Researcher: The binder covers a patch of strands and loops on an ASCH domain-containing protein.

The target is: MPAYNFQRQFVKPILEGNKPHTIRRRRKRPTKVGDVLYMYTGLRTKKARLFAEAVCIDVVPVTIYPFRGEVWMTVNDLPIWMDGLEMRRLARRDGFESVSDFFEFFERYKKECLDDFEIIWWKPSELTPHVVWMSPKTVGKIVTGAKAEMVIYDDPFALPERKTK

The starting 78-residue minibinder is: NSEKKKEIREIVKELPKYAPEPAREIAKLTKEFLEGENPEENKKRILKILDKIEEKGLIEEPKMKKKVKRLKELFREL

Co-folded model of the target and the binder:
């Protein structure tokens, strides 16, 4: 039952069906096809919030060279280079505005070669949301007395775009 | 032969770390070779690229130089 933490900026794309995967370091107990992915913000804190769950449909090993700007998938134990078009598609699907933003994110690991990562996929049409995305105007009309398992997002995730890591 | 194919996959998997540009083509051709697609032609092309890697000194790491020589040997045996 893998639980994954997401930065707040990725919650909306996940819930809208625009982010169908996450790229994570392989765990001691690796995520497998068929596992239920529990998606949180603030995981390992008192403010941890489950916002979605989905069934893992694929796990693709990858090697990332953040400073060379390369991603290689492992398919049948052979490395497959992602060309410029495939790399743009990967970055956009993973929730980045550009390939540069994608690699800048992975620079955080401070390694020339990230060879223990994997792309973990789910099907957005089968994602189970645990929150409702609401505009500030609509929040005041939500039915009082809703079950405790329903969590209503106001727009606390509308962070300034200028934030950097 | 399945052991030799396994060893081929292991060496080819490591190659992008040391020689990324030729690794793109070697990995593609290796996939085709192992799937039985034009195996003799693809073997010839792989060996040519491996020869170029050695001639141009693209790999400095001694252990990886040995693995390139081993990779050529494996393809010749199959």
């Amino acid at each position: 039952m893998p639980a994954y933490n997401f930065q707040r900026q990725f919650v909306k794309p996940i819930l809208e069906g625009n982010k169908p995967h996450t790229i994570r370091r392989r765990r001691k107990r690796p995520t497998k096809v068929g596992d239920v992915l529990y998606m949180y913000t603030g995981l390992r804190t008192k403010k941890a919030r489950l916002f979605a769950e989905a069934v893992c449909i694929d796990v693709v090993p990858v090697t990332i060279y953040p400073f060379r700007g390369e991603v290689w998938m492992t398919v049948n134990d052979l490395p497959i280079w992602m060309d410029g078009l495939e790399m743009r598609r990967l970055a956009r699907r993973d929730g980045f505005e550009s390939v540069s933003d994608f690699f800048e994110f992975f620079e955080r690991y401070k390694k020339e070669c990230l060879d223990d990562f994997e792309i973990i996929w789910w099907k957005p049409s089968e994602l189970t949301p645990h929150v409702v995305w609401m505009s500030p105007k609509t929040v005041g009309k939500i039915v009082t007395g809703a079950k405790a398992e329903m969590v209503i997002y106001d727009d606390p995730f509308a962070l300034p775009e200028r934030k950097t890591k | 032969n399945s052991e030799k194919k396994k060893e081929i996959r292991e060496i080819v998997k490591e190659l992008p770390k040391y020689a990324p540009e030729p690794a793109r083509e070697i990995a593609k051709l290796t996939k085709e070779f192992l799937e039985g697609e034009n195996p003799e032609e693809n073997k010839k092309r792989i060996l040519k690229i491996l020869d170029k890697i050695e001639e141009k000194g693209l790999i400095e790491e001694p252990k990886m130089k040995k693995k390139v020589k081993r990779l050529k040997e494996l393809f010749r045996e199959l």

What is that surface like?

Modeller: The target's strands present aromatic Y65, W72 and W81, nonpolar L78 and P79, and acidic E70. Its loops add R68, N76 and D77. The binder meets them with helices 1 and 2. Every structure and outcome here is computed, with no binding measured.

Researcher: The first step makes the swaps R9T, P16I and A27V. Binder R9 hydrogen-bonds to the target's N76 backbone and lies against D77 and L78. P16 rests on target W72 and P79, its backbone bonded to R68, and A27 meets P79. Could these swaps cost predicted grip?

Modeller: Yes, the modelled grip loosens sharply, leaving no reliable pose. Threonine may be too short to replace arginine, and branched side chains may crowd target P79.

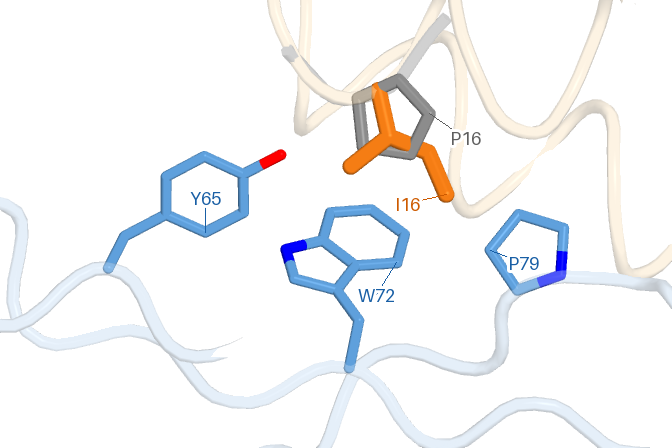
An overlay of P16I with target Y65, W72 and P79, showing the old side chain in gray, the new in orange and the target's residues in blue. The close-ups each come from a single predicted structure, whose polar contacts are dashed; the description keeps to bonds found in a majority of the models.

Researcher: Explain what P16A, R24W and T30V do to predicted binding. Binder P16 rests on target W72 and P79, R24 forms a salt bridge with E70 while lying across W72 and W81, and T30 touches L78.

Modeller: They impair it severely, and the binder's placement becomes uncertain. Losing both the proline ring and a positive charge could disrupt the fit around target W72, though no swap is isolated.

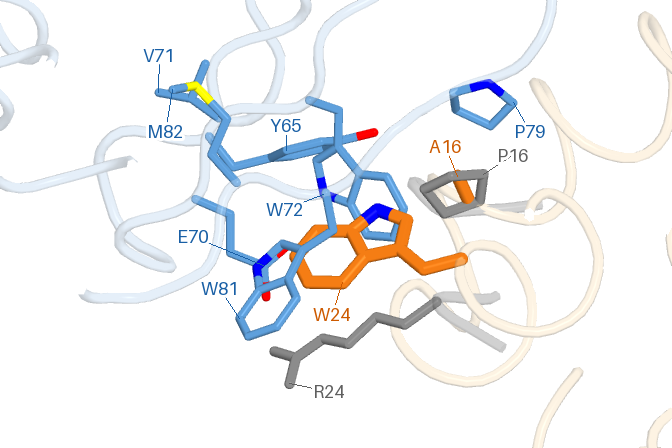
An overlay of R24W and P16A with target E70, W72, P79 and W81.

Researcher: Binder K13 only grazes target T74, D77 and P79, while P16 and A27 both sit on P79. Does the K13G, P16T, A27G variant retain less predicted affinity than the working design?

Modeller: Yes, far less, with no trustworthy pose. Two glycines may weaken the helices, while threonine puts a polar group on a nonpolar spot.

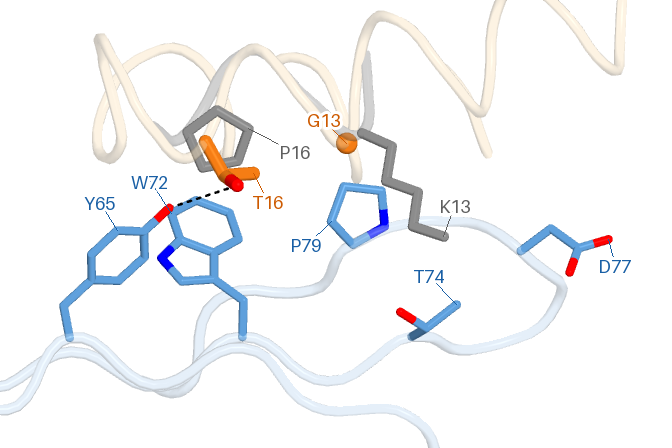
P16T and K13G with target Y65, W72, D77 and P79.

Researcher: Could K13L, K17P and A27L loosen the modelled grip? Binder K13 skims the target, K17's backbone hydrogen-bonds to target Y65 and R68, and A27 meets P79.

Modeller: Yes, it loosens greatly, and no dependable complex emerges. A second consecutive proline could distort the end of helix 1, and leucine may be too large at 27.

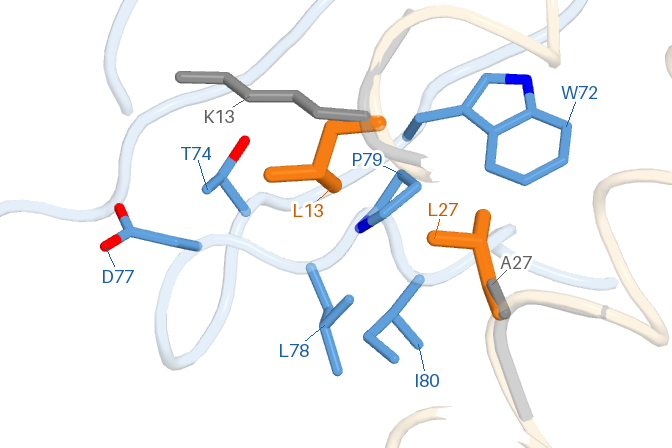
An overlay of K13L and A27L with target D77, L78, P79 and I80.

Researcher: Explain the predicted effect of R24F with A27S. Binder R24 spans target E70, W72 and W81, and A27 touches P79.

Modeller: Binding is badly impaired in the model, with no settled position. Phenylalanine might seem suited to tryptophans, but it is rigid and uncharged, and this site may prefer a flexible cation. The serine could also contribute.

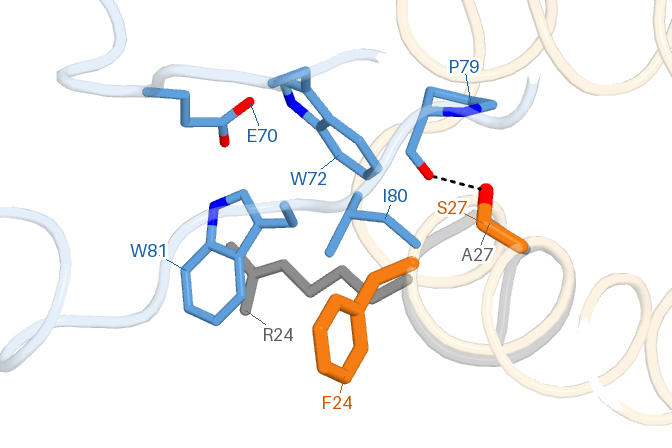
R24F and A27S with target E70, W72, P79 and W81.

Researcher: Next come R24K, K44R and I49L. Binder R24 has those same partners, while K44 and I49, in helix 3, make no lasting target contact. Is less affinity expected?

Modeller: No, this variant is predicted to hold more and becomes the working design. K24 stays on target W72 and W81 without the E70 salt bridge, so that bridge appears dispensable. Lysine can still offer aromatic rings a carbon chain and a positive charge. R44 and L49 remain off the interface, but could share the credit through the fold.

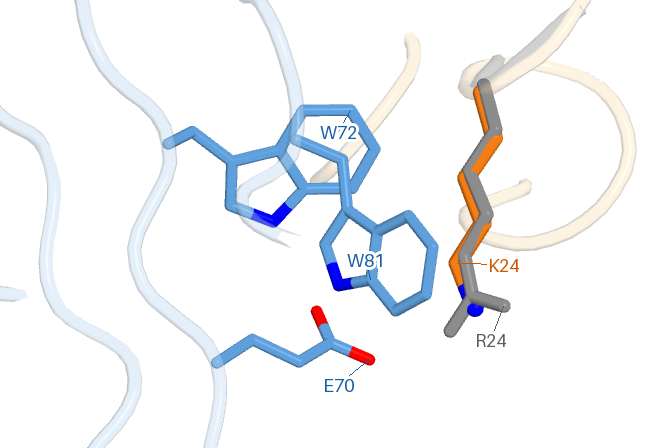
R24K with target E70, W72 and W81.

Researcher: Could R9Q, K17R and K24L cost predicted grip? Binder R9 bonds to target N76 and touches L78, K17 now just brushes Y65 and R68, and K24 lies on the tryptophans.

Modeller: Yes, the computed grip falls steeply, and the pose is unresolved. Shorter, neutral residues at 9 and 24 may weaken both ends of the interface.

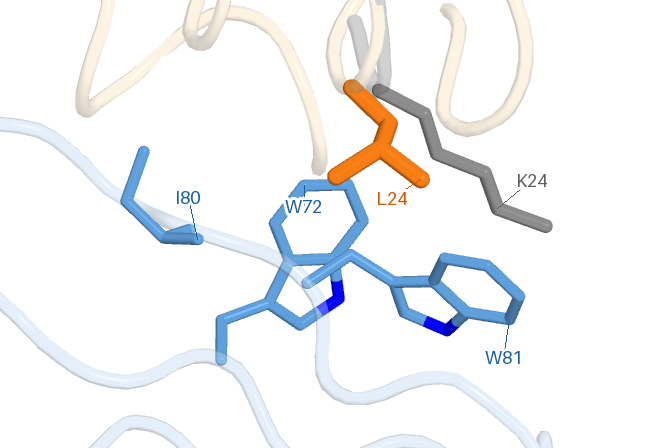
An overlay of K24L with target W72, I80 and W81.

Researcher: Explain how K13R and K24I affect modelled binding. Binder K13 hardly reaches target D77 and P79, whereas K24 covers W72 and W81.

Modeller: They impair it heavily, leaving no credible pose. Since position 13 is peripheral and keeps its charge, isoleucine is the likelier cause. It lacks lysine's reach and charge.

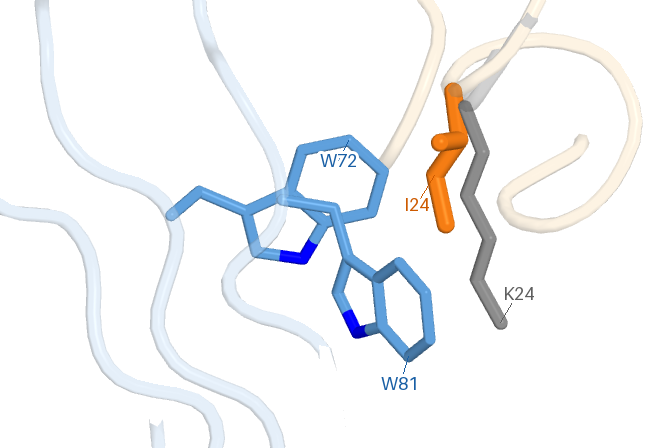
An overlay of K24I with target W72 and W81.

Researcher: Binder P20 leans on target R68, and E35 grazes N76. Does the P20L, E35N variant retain less predicted affinity?

Modeller: Yes, much less. The binder shifts, putting L20 against target W133, M134 and Y153. N35 has no steady partner, and binder V12 and A27 leave target P79. Proline may shape the start of helix 2, while an exposed leucine may favor another nonpolar patch.

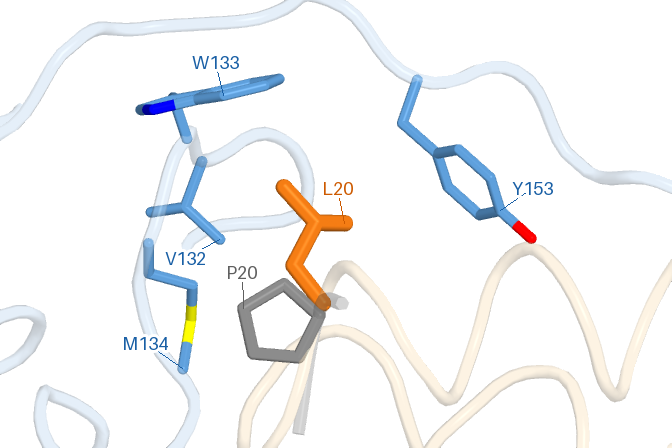
An overlay of P20L with target V132, W133, M134 and Y153.

Researcher: Could P16T, K28E and E35R weaken the modelled hold? Binder P16 contacts target R68, W72 and P79, while K28 and E35 only skim I80 and N76, respectively.

Modeller: Yes, it weakens drastically, with no convincing placement. Every variant replacing P16 has fared this way, suggesting that its ring matters, although other swaps always come along.

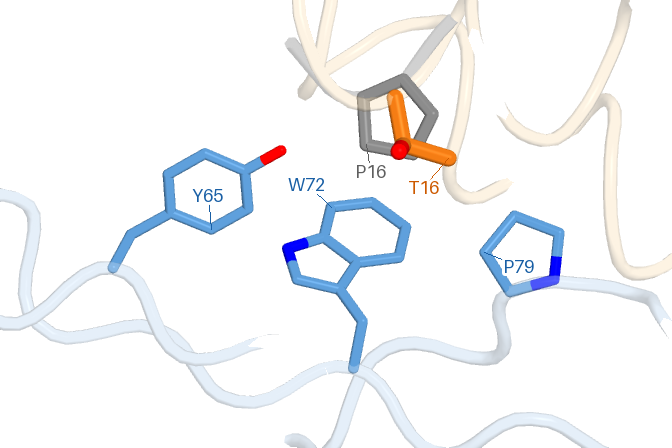
An overlay of P16T with target Y65, W72 and P79.

Researcher: Explain what the model makes of K17E, K24R and K31Q. Binder K17 brushes target Y65 and R68, K24 lies on the tryptophans, and K31 rests against V75 and L78.

Modeller: Predicted binding is greatly impaired, and the pose is in doubt. The starting design accommodates arginine at 24, so suspicion falls more on the charge reversal at 17 or the shorter, polar residue at 31.

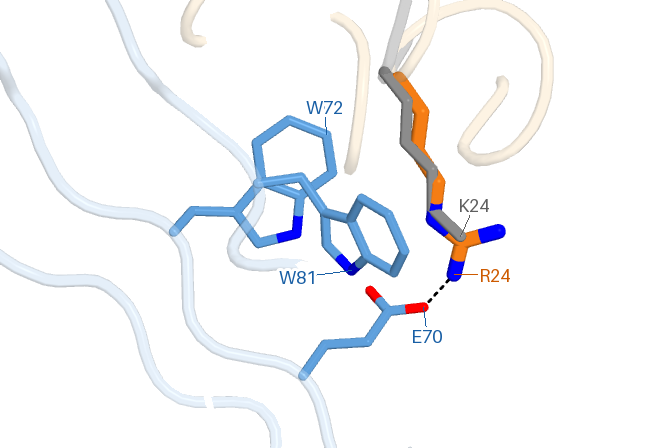
K24R with target E70, W72 and W81.

Researcher: Does a variant with R9H, K24F and A27W retain less computed affinity? Binder R9 contacts target N76 and L78, K24 the tryptophans, and A27 P79.

Modeller: Yes, it retains far less and finds no firm pose. Three rings replace two flexible chains and a methyl group, probably more bulk than the fit allows.

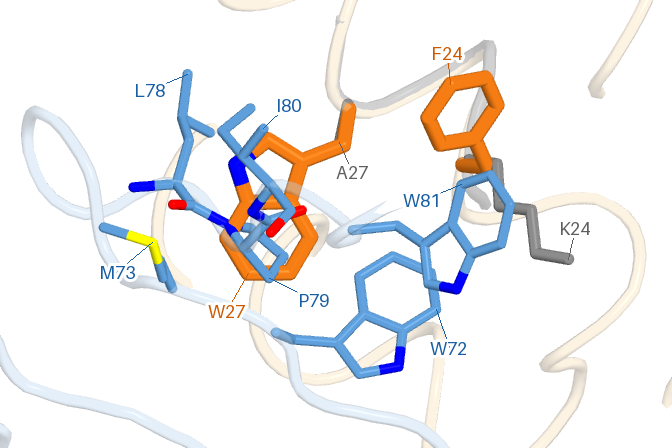
An overlay of K24F and A27W with target W72, L78, P79 and W81.

Researcher: Could R9Y, K13R and A27S cost predicted grip? Binder R9 bonds to the target's N76 backbone, K13 grazes D77 and P79, and A27 sits on P79.

Modeller: Yes, the modelled grip loosens, though a pose survives. Y9 lies against target D77 and L78 without the N76 bond, and R13 stays marginal. S27 hydrogen-bonds to the P79 backbone, and binder A23 gains contact with W72. These additions may not repay the lost bond. The surviving pose also points toward position 24 in the earlier steps containing K13R or A27S.

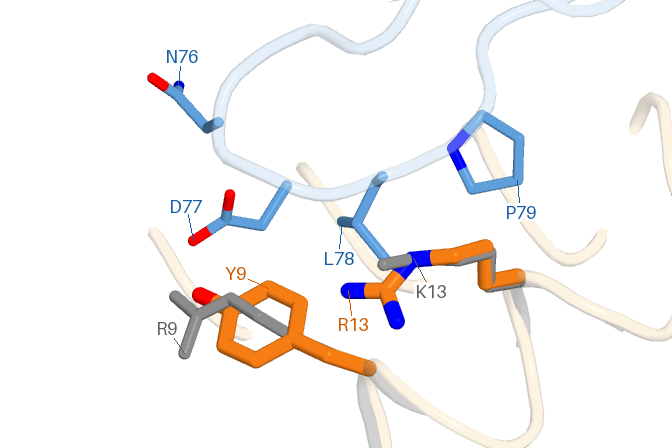
R9Y and K13R with target N76, D77, L78 and P79.

Researcher: Explain the predicted effect of K17W, K24V and A27W. Binder K17 lightly touches target Y65 and R68, K24 covers the tryptophans, and A27 meets P79.

Modeller: They severely impair modelled binding, and no clear pose remains. Valine probably covers too little at 24, while tryptophan at 27 may push the helix away.

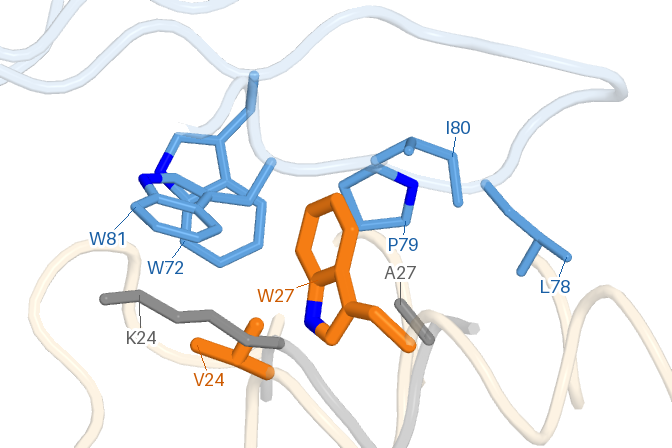
An overlay of A27W and K24V with target W72, L78, P79 and W81.

Researcher: Binder K31 rests on target V75 and L78, and K48, in helix 3, has no regular target partner. Does the K31L, K48E variant retain less predicted affinity?

Modeller: No, it is expected to hold more, and both swaps enter the working design. L31 lies against target N76 and L78, and binder A23 settles onto W72. Leucine plausibly matches nonpolar L78 better than lysine does. E48 stays away from the target, but an indirect contribution is possible.

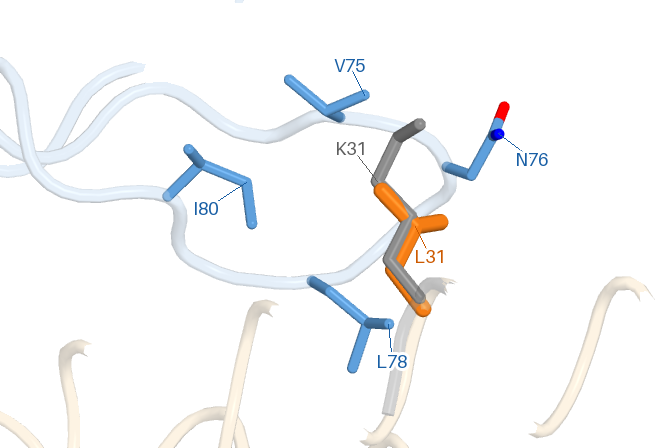
K31L with target V75, N76, L78 and I80.

Researcher: Could A27G and L34F cost modelled grip? Binder A27 sits on target P79, and L34 only just reaches L78.

Modeller: No, the predicted grip stays about as before, so the working design stands. G27 merely grazes target L78, P79 and I80, while F34 presses on L78. Binder R9 adds contact with target D77, and L31 with V75. However, binder E35 loses a hydrogen bond to N76, and binder E21 approaches the like-charged target E70. Gains and losses may cancel.

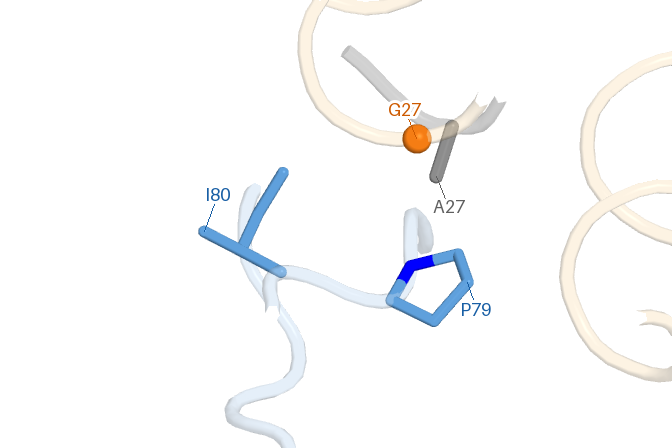
A27G with target P79 and I80.

Researcher: Which design is best overall?

Modeller: The one carrying R24K, K31L, K44R, K48E and I49L. It is predicted to bind better than the start, with a confidently modelled interface.

Its sequence is: NSEKKKEIREIVKELPKYAPEPAKEIAKLTLEFLEGENPEENKRRILELLDKIEEKGLIEEPKMKKKVKRLKELFREL

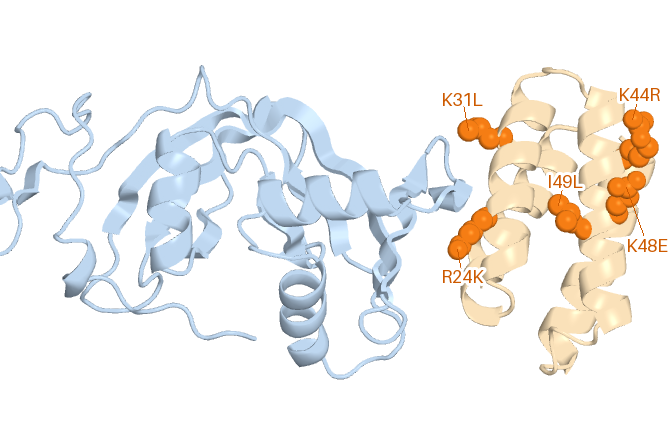
The whole final complex, with the target pale blue, the binder pale orange and side chains that differ from the start as orange spheres.

Researcher: What does this target want from a binder?

Modeller: The predictions favor close nonpolar cover of target L78 and P79, supplied by binder V12, P16, A27, T30 and L31. At the target's tryptophans, they favor long, flexible, positive K24, with small A23 beside W72. Hydrogen bonds secure the edges: binder R9 and E35 to target N76, and the backbone of P16 and K17 to the Y65 and R68 region.

They also favor keeping prolines at 16 and 20, and avoiding aromatic or branched nonpolar residues at 24, bulk at 27, and the loss of arginine at 9. Since the swaps always come in groups, each single-position preference remains an inference.